# Tuning an antibody interface on an LprI family lysozyme inhibitor

The starting design is an antibody Fv that sits against a mostly helical surface of an LprI family lysozyme inhibitor from Roseobacteraceae. The light chain makes most of the contact, with the heavy chain touching mainly through CDR-H3. All structures here are modelled, and every effect on binding is a computed judgment of the predicted interface, not a measurement.

Target sequence: MDGITGRQSASPALETAQKSWEAFRDAHCDFVGATFGGGSGTGIAILSCRITLTRDRVEALMDHAG

Starting Fv: VH: QVQLVQSGAEVKKTGSSVKVSCKASGYTFTDNIMHWVRQAPGQALEWMGHFNPKKNKTKYNDKFKGRVTLTVDRSMSTAYMELSSLRSEDTAMYYCKTVIRVFDYWGQGTMVTVSS VL: DIVMTQSPDSLAVSLGERATINCKSSQSHLLQKLTSLLTTWYQQKPGQPPKLLIYWISHLESGVPDRFSGSGSGTDFTLTISSLQAEDVAVYYCQNEYGYRTTFGQGTKVEIK

Computed backbone of the complex, before any changes:
Amino acid sequence: MDGITGRQSASPALETAQKSWEAFRDAHCDFVGATFGGGSGTGIAILSCRITLTRDRVEALMDHAG
Amino acid sequence: QVQLVQSGAEVKKTGSSVKVSCKASGYTFTDNIMHWVRQAPGQALEWMGHFNPKKNKTKYNDKFKGRVTLTVDRSMSTAYMELSSLRSEDTAMYYCKTVIRVFDYWGQGTMVTVSS
Amino acid sequence: DIVMTQSPDSLAVSLGERATINCKSSQSHLLQKLTSLLTTWYQQKPGQPPKLLIYWISHLESGVPDRFSGSGSGTDFTLTISSLQAEDVAVYYCQNEYGYRTTFGQGTKVEIK
Repeated sequence: MDGITGRQSASPALETAQKSWEAFRDAHCDFVGATFGGGSGTGIAILSCRITLTRDRVEALMDHAG
Repeated sequence: QVQLVQSGAEVKKTGSSVKVSCKASGYTFTDNIMHWVRQAPGQALEWMGHFNPKKNKTKYNDKFKGRVTLTVDRSMSTAYMELSSLRSEDTAMYYCKTVIRVFDYWGQGTMVTVSS
Repeated sequence: DIVMTQSPDSLAVSLGERATINCKSSQSHLLQKLTSLLTTWYQQKPGQPPKLLIYWISHLESGVPDRFSGSGSGTDFTLTISSLQAEDVAVYYCQNEYGYRTTFGQGTKVEIK
């Protein structure tokens, strides 16, 4: 389903880009967490990173849709 | 500690305007989005919009876009919500809120009562 | 825009019993996978601002008792109180966001039966 762009050919490319981006987000935020040395703030840092990147990604994808 | 302190209750007439302030402390004001949410008595929470101080941009709920203006004073770390052309259905508790990392912070609320 | 619809509108549960609140999002686009992760639950008691309970679908905010849990995927989300306590009497809201825009459900009032 090409729900974001409304174009059939863009949906598979977007899905591929999203898989890569999700892998990046998770790996990058794990790296951010690793810079905290395993303290109690590590879990919060990872989640905050994931949340922030996800919010920004949604906003960016909305710009393409509109 | 993080605090959002809002201005006091307001009583207004229909057709007038109200401006609610939200003074922030305990965090970096310019790095965090400030949201405005209202709640009419006995009703659900309703998002009005937000101001992103880092990007100097606003987004509004289309329901309010023609009547809501969100601004900030960076030197005072204060956010403002102005609602114009007040109607009786604008009687509500108005909240500012921000999210810092995974933590959610709300102002104490400002009751605005609109009567004819 | 996303509409968040909660069920039920009110719920009466005996002390110590399970309370279950459902929330359904109207989002049907490819953004659904991302926006579903940004699902939040709030508790609100009379005269108080809302209190964050759960974010990222299922993560408990600091200081929230572990009798609260969140789950869901796609458009369907659930808040569960495993053993209702008297202090859990409140209105509960689900909330979702897309592009930093925010939408709340209509609320579910939880009472003691």

Numbering runs sequentially along each chain. Binder residues are marked heavy or light, and all others belong to the target. CDR-L1 reaches from Ile4 and Leu14 across to Trp21 and Val58, CDR-L2 and CDR-H3 cover the stretch from Ile44 to Thr54, and CDR-L3 meets Arg55, Asp56, Glu59 and Met62. Each step modifies the best design so far, the incumbent, and is compared with it.

## CDR-L1 and the surrounding light chain

Step 1 swaps light leucine 34 to valine, which underperforms in silico. The leucine lies against Trp21, Thr54, Arg57 and Val58, whereas valine only grazes Gln18, Glu22, Thr54 and Val58. Heavy Val102 also comes off Ile44. Valine is shorter and branches next to the backbone, so it probably cannot reach as far into this site.

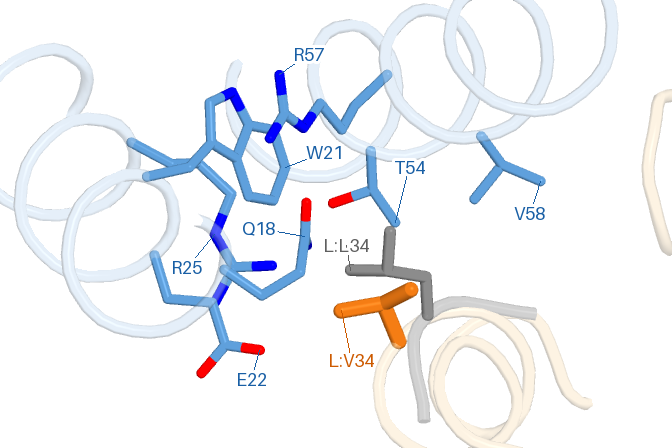
Light leucine 34 to valine near Trp21, Thr54, Arg57 and Val58, with the old side chain gray, the new one orange and target residues blue. These views use one predicted model apiece and draw its polar contacts as dashes; the text goes by what most predictions agree on, which may be fewer bonds.

Step 2 combines four light swaps: leucine 34 to phenylalanine, leucine 38 to isoleucine, tyrosine 55 to asparagine and tyrosine 100 to valine. The set is strongly disfavored by the calculation, and no reliable pose emerges. All four original residues touch the target, with light Leu38 on Thr54 and Arg55, light Tyr55 on Leu47 and Ile51, and light Tyr100 hydrogen bonding to Asp56. The damage cannot be assigned to any one swap.

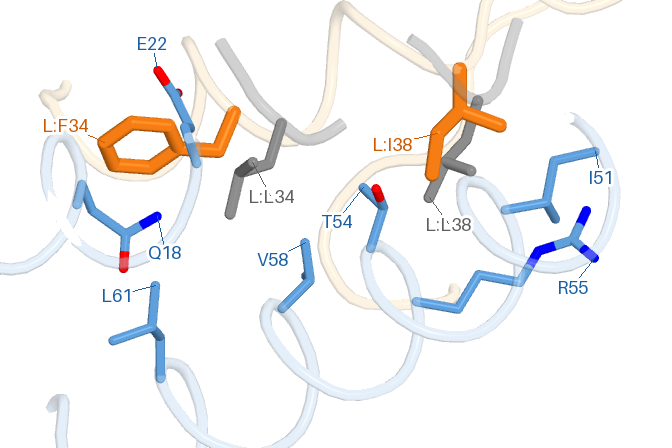
Light leucine 34 to phenylalanine and leucine 38 to isoleucine, with Ile51, Thr54, Arg55 and Val58.

## The third loops of both chains

In step 3, heavy arginine 101 to methionine is predicted to be harmless, though no help. Arginine rests on Ile44 alone, while methionine adds Ala45 and Ser48. A flexible, uncharged chain suits that small patch, but light Leu30 slips off Ile4 elsewhere. The starting design remains the incumbent.

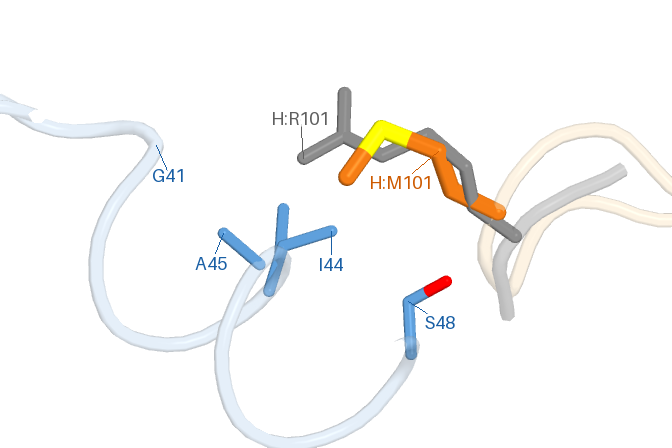
Heavy arginine 101 to methionine beside Ile44, Ala45 and Ser48.

Step 4, light tyrosine 98 to proline, is predicted to impair binding. The ring leans on Met62, and proline keeps no lasting contact. Light Leu31 and light Tyr100 take up Met62 and light Leu38 gains Ile51, but heavy Lys59 loses its salt bridge to Glu59, and heavy Val102 and heavy Phe103 leave Ile44. Changes this widespread suggest that proline's constrained backbone shifts how the Fv sits.

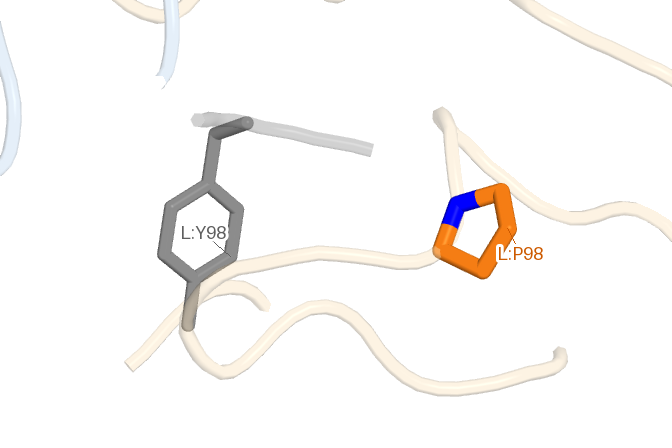
Light tyrosine 98 to proline, with the old binder laid onto the new pose and no target residue near enough to draw.

Step 5 changes heavy arginine 101 to tyrosine, light tryptophan 56 to asparagine, light tyrosine 98 to valine and light glycine 99 to tyrosine. It underperforms by a wide margin in silico, and the complex cannot be placed with confidence. Light Trp56 normally spans Leu47, Arg50, Ile51 and Thr54, which a small amide is unlikely to manage. Light Gly99 skims Val58, Glu59 and Met62, where a ring may not fit. Both are plausible causes, but neither is tested alone.

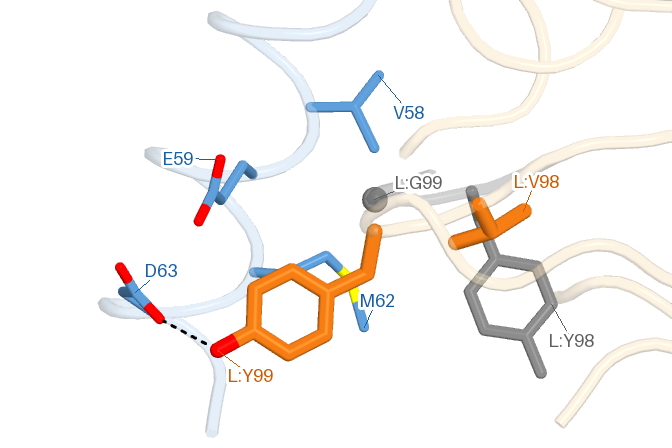
Light glycine 99 to tyrosine and tyrosine 98 to valine near Val58, Glu59, Met62 and Asp63.

Step 6 takes light tyrosine 98 to aspartate, and the calculation is about indifferent, so the incumbent stays. Aspartate touches Val58 instead of Met62, light Leu31 picks up Met62, and light Leu30 loses Ile4. The ring appears dispensable, which supports a backbone explanation for the proline result.

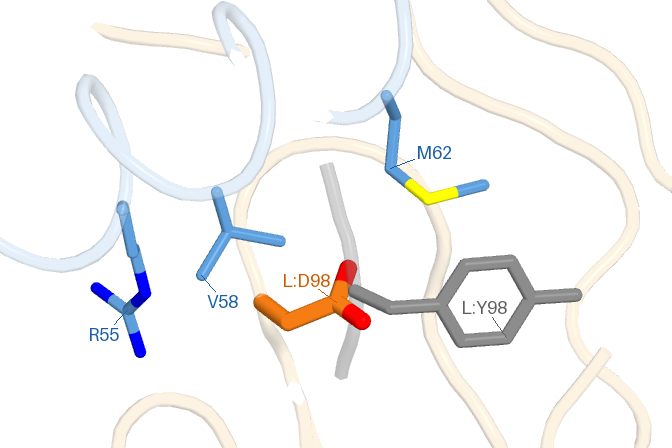
Light tyrosine 98 to aspartate with Arg55, Val58 and Met62.

Step 7 swaps heavy valine 99 to glutamate and is predicted to improve binding. Valine has no persistent contact, but the longer, acidic glutamate forms a salt bridge with Arg55, already paired with light Glu97. Heavy Lys55 also gains a bridge to Asp56, while light Leu30 lets go of Ile4. The added charge pairing is the likely benefit, and this design becomes the incumbent.

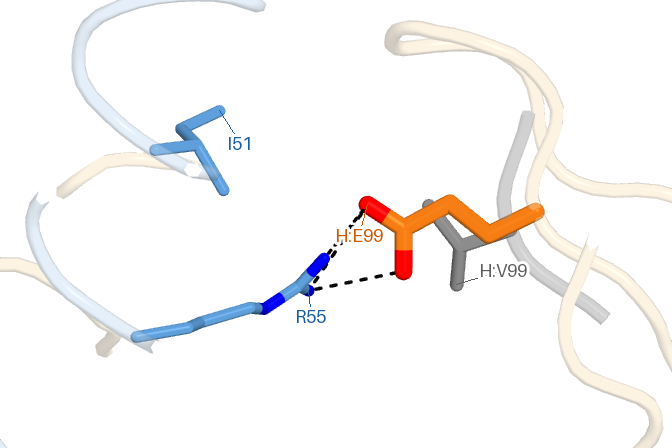
Heavy valine 99 to glutamate next to Ile51 and Arg55.

## The hydrophobic patches at either side

In step 8, light leucine 31 to tyrosine comes out roughly level in silico. Leucine touches Leu61, and the larger ring keeps that contact while reaching Ile4. There seems to be room for an aromatic here, but the extra contact brings no clear predicted gain and the swap is set aside.

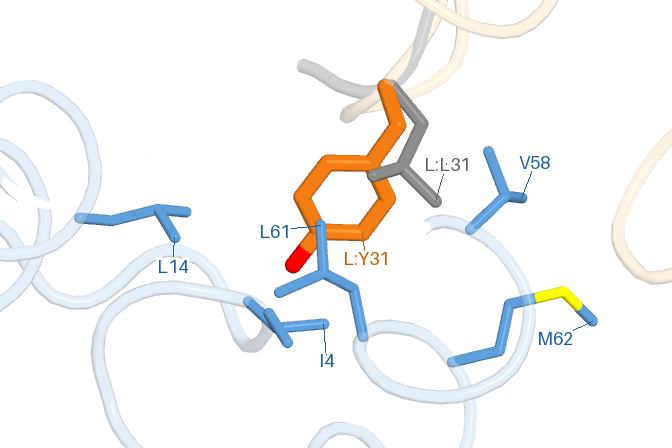
Light leucine 31 to tyrosine among Ile4, Leu14, Val58, Leu61 and Met62.

Step 9 brings together heavy arginine 101 to methionine, light leucine 30 to phenylalanine, light leucine 31 to tyrosine and light tyrosine 55 to valine. The combination outperforms the incumbent in silico, and all four swaps carry forward. Light Phe30 extends from Leu14 to Leu61 and Ala65, light Tyr31 covers Leu61 and Met62, and heavy Met101 again adds Ala45 and Ser48. Meanwhile, framework residue light Val55 only brushes Leu47 and Ile51, and heavy Val102 leaves Ile44.

Broader coverage of nonpolar surface is a reasonable explanation. The heavy 101 and light 31 swaps are each neutral alone on earlier designs, but the other two are never isolated, so the credit belongs to the set.

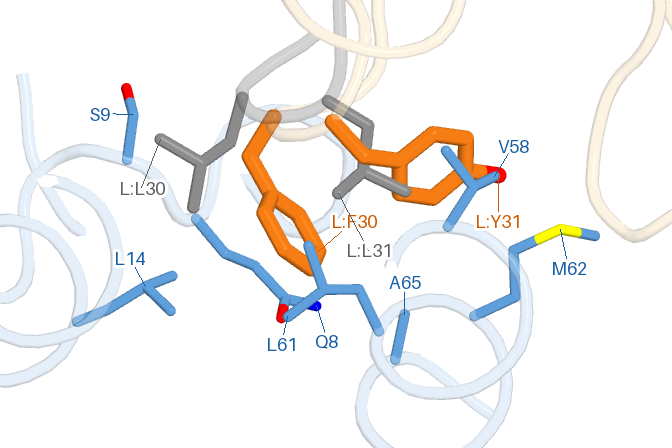
Light leucine 30 to phenylalanine and leucine 31 to tyrosine against Leu14, Leu61, Met62 and Ala65.

## The light chain across the central helical face

Step 10, light glutamate 97 to proline, is predicted to be harmful. Glutamate both lies along Arg55 and pairs with its charge, while proline hardly reaches it. Light Val55 settles onto Ile51, but that apparently cannot offset the missing salt bridge.

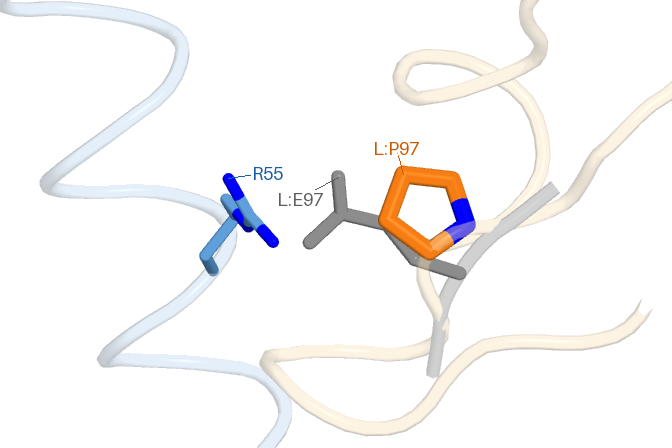
Light glutamate 97 to proline beside Arg55.

Step 11 changes light phenylalanine 30 to valine, along with light leucine 38, valine 55 and tyrosine 98 each to tryptophan. The calculation heavily disfavors it and yields no trustworthy pose. Valine probably cannot span Leu14, Leu61 and Ala65, and the bulky indoles may crowd the interface, particularly where light Leu38 fits against Ile51, Thr54 and Arg55. Without a pose, these remain guesses.

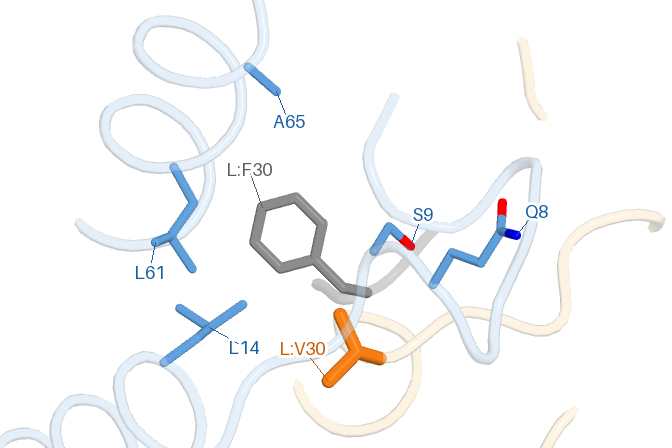
Light phenylalanine 30 to valine near Leu14, Leu61 and Ala65.

Step 12 makes four light swaps, tyrosine 31 to phenylalanine, leucine 37 to isoleucine, leucine 38 to lysine and histidine 59 to leucine, and is predicted to impair binding severely. Light Lys38 replaces nonpolar packing with a positive charge close to Arg55, making repulsion a suspect. However, light Phe31 also trades Leu61 and Met62 for Val58, light Ile37 loses a faint touch on Arg25, and light Leu59 loosens on Leu47. Elsewhere, the bridge from light Lys33 to Glu22 breaks, light Phe30 loses Ala65 and light Leu34 loses Thr54, though heavy Val102 regains Ile44.

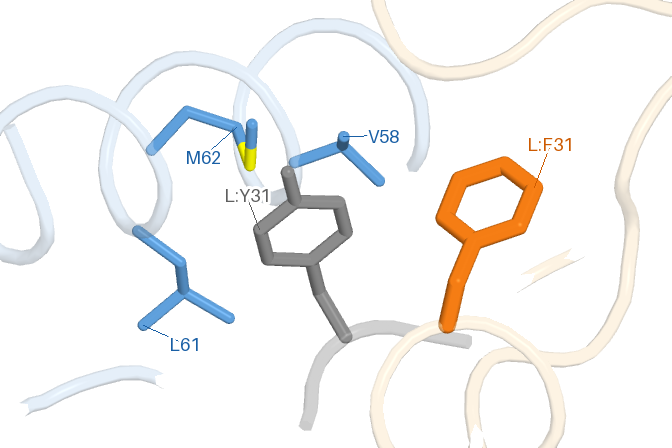
Light tyrosine 31 to phenylalanine with Val58, Leu61 and Met62.

Step 13 pairs heavy methionine 101 to asparagine with light histidine 29 to glutamine, tyrosine 31 to isoleucine and leucine 38 to isoleucine. It falls far below the incumbent in silico. Heavy Asn101 keeps only Ile44, light Gln29 loses a slight contact with Gly6 and Arg7, light Ile31 just brushes Met62, and light Ile38 gives up Thr54. Light Phe30 leaves Leu61 and Ala65 for Ile4, light Leu34 gains Gln18, and the Glu22 bridge breaks again. CDR-L1 seems to be displaced, with no single swap identifiable as the cause.

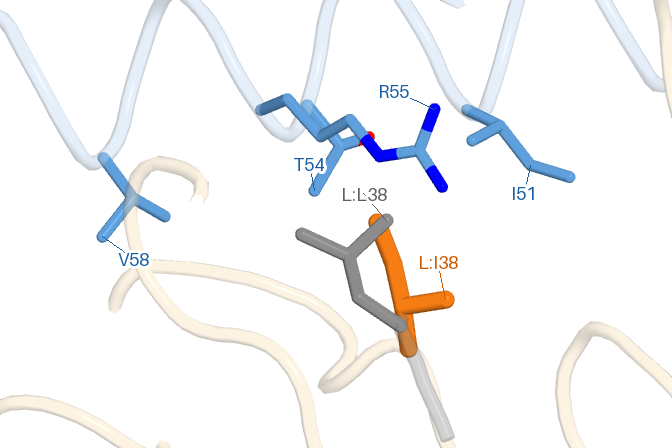
Light leucine 38 to isoleucine facing Ile51, Thr54, Arg55 and Val58.

Step 14 swaps light tyrosine 100 to proline, which the calculation disfavors. Tyrosine lies across Arg55, Asp56 and Glu59 and hydrogen bonds to Asp56, so it provides both a broad surface and a polar partner. Proline merely grazes Glu59. Heavy Lys59 also loses its bridge to Glu59, and light Phe30 exchanges Ala65 for Ile4. Both the lost side chain and the stiffer backbone may contribute.

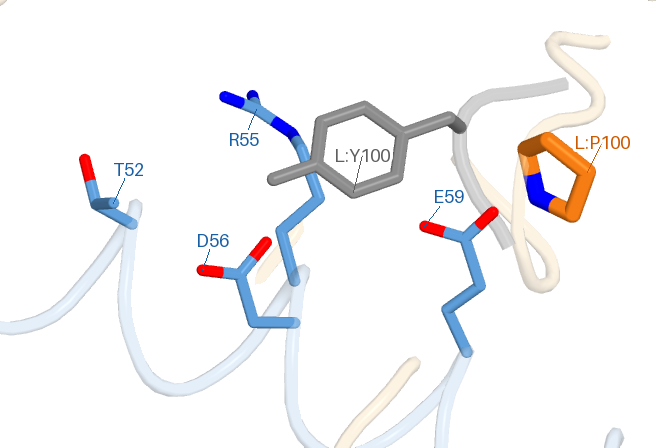
Light tyrosine 100 to proline near Thr52, Arg55, Asp56 and Glu59.

In step 15, light glutamate 97 to tyrosine underperforms in silico. The ring still rests on Arg55 but cannot form the salt bridge. Light Val55 gains Ile51 and the light Tyr100 backbone gains a hydrogen bond to Glu59, evidently without compensating. Together with the proline variant, this suggests that the negative charge is what matters.

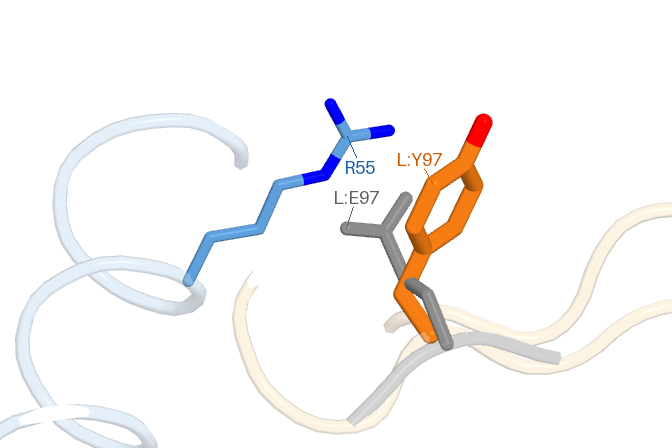
Light glutamate 97 to tyrosine against Arg55.

Step 16, light leucine 34 to isoleucine, is predicted to be harmful. Isoleucine retains Arg57 and Val58 but loses Trp21 and Thr54. It is as large and about as hydrophobic as leucine, so shape is the likely problem: like valine, it branches close to the backbone and misses Trp21.

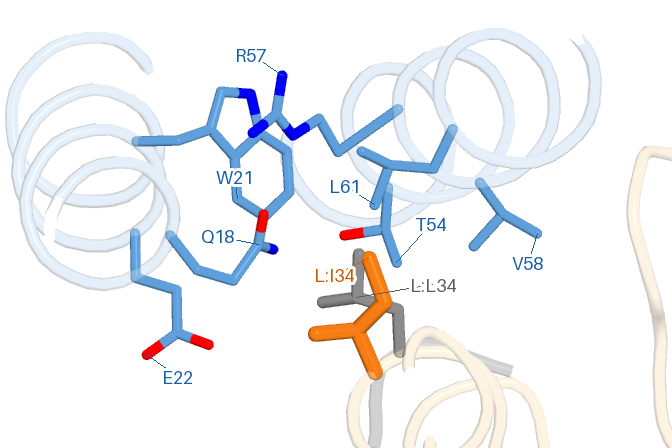
Light leucine 34 to isoleucine among Trp21, Thr54, Arg57 and Val58.

## The whole interface

The best design is the incumbent from step 9, carrying heavy Glu99 and Met101 with light Phe30, Tyr31 and Val55. It far outperforms the start in silico, although its predicted interface is only moderately confident.

Final Fv: VH: QVQLVQSGAEVKKTGSSVKVSCKASGYTFTDNIMHWVRQAPGQALEWMGHFNPKKNKTKYNDKFKGRVTLTVDRSMSTAYMELSSLRSEDTAMYYCKTEIMVFDYWGQGTMVTVSS VL: DIVMTQSPDSLAVSLGERATINCKSSQSHFYQKLTSLLTTWYQQKPGQPPKLLIVWISHLESGVPDRFSGSGSGTDFTLTISSLQAEDVAVYYCQNEYGYRTTFGQGTKVEIK

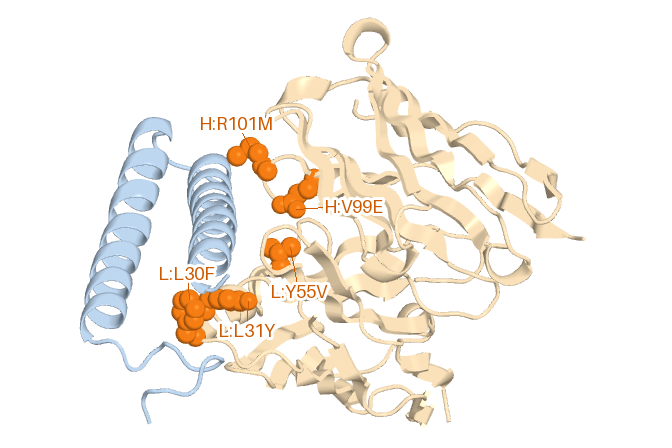
The final complex, with the target pale blue, the binder pale orange and side chains that differ from the start as orange spheres.

The predictions favor a binder that matches the target's charges and covers the nonpolar surface around them. Arg55 is best met by glutamates at light 97 and heavy 99, with light Tyr100 alongside to hydrogen bond to Asp56. In the model, heavy Lys55, heavy Lys59 and light Lys33 pair with Asp56, Glu59 and Glu22, respectively.

For packing, the clearest preference is leucine at light 34, reaching Trp21 and Thr54. The favored design also keeps light Leu38 and light Trp56 over Ile51 and Thr54, and places aromatics at light 30 and 31 around Leu61, though that evidence comes from combined swaps. Light 98 tolerates aspartate, and heavy 101 accepts either arginine or methionine.

The calculations argue against valine or isoleucine at light 34, removing the charge at light 97, and proline at light 97, 98 or 100. More tentatively, they also argue against a positive charge at light 38, next to Arg55.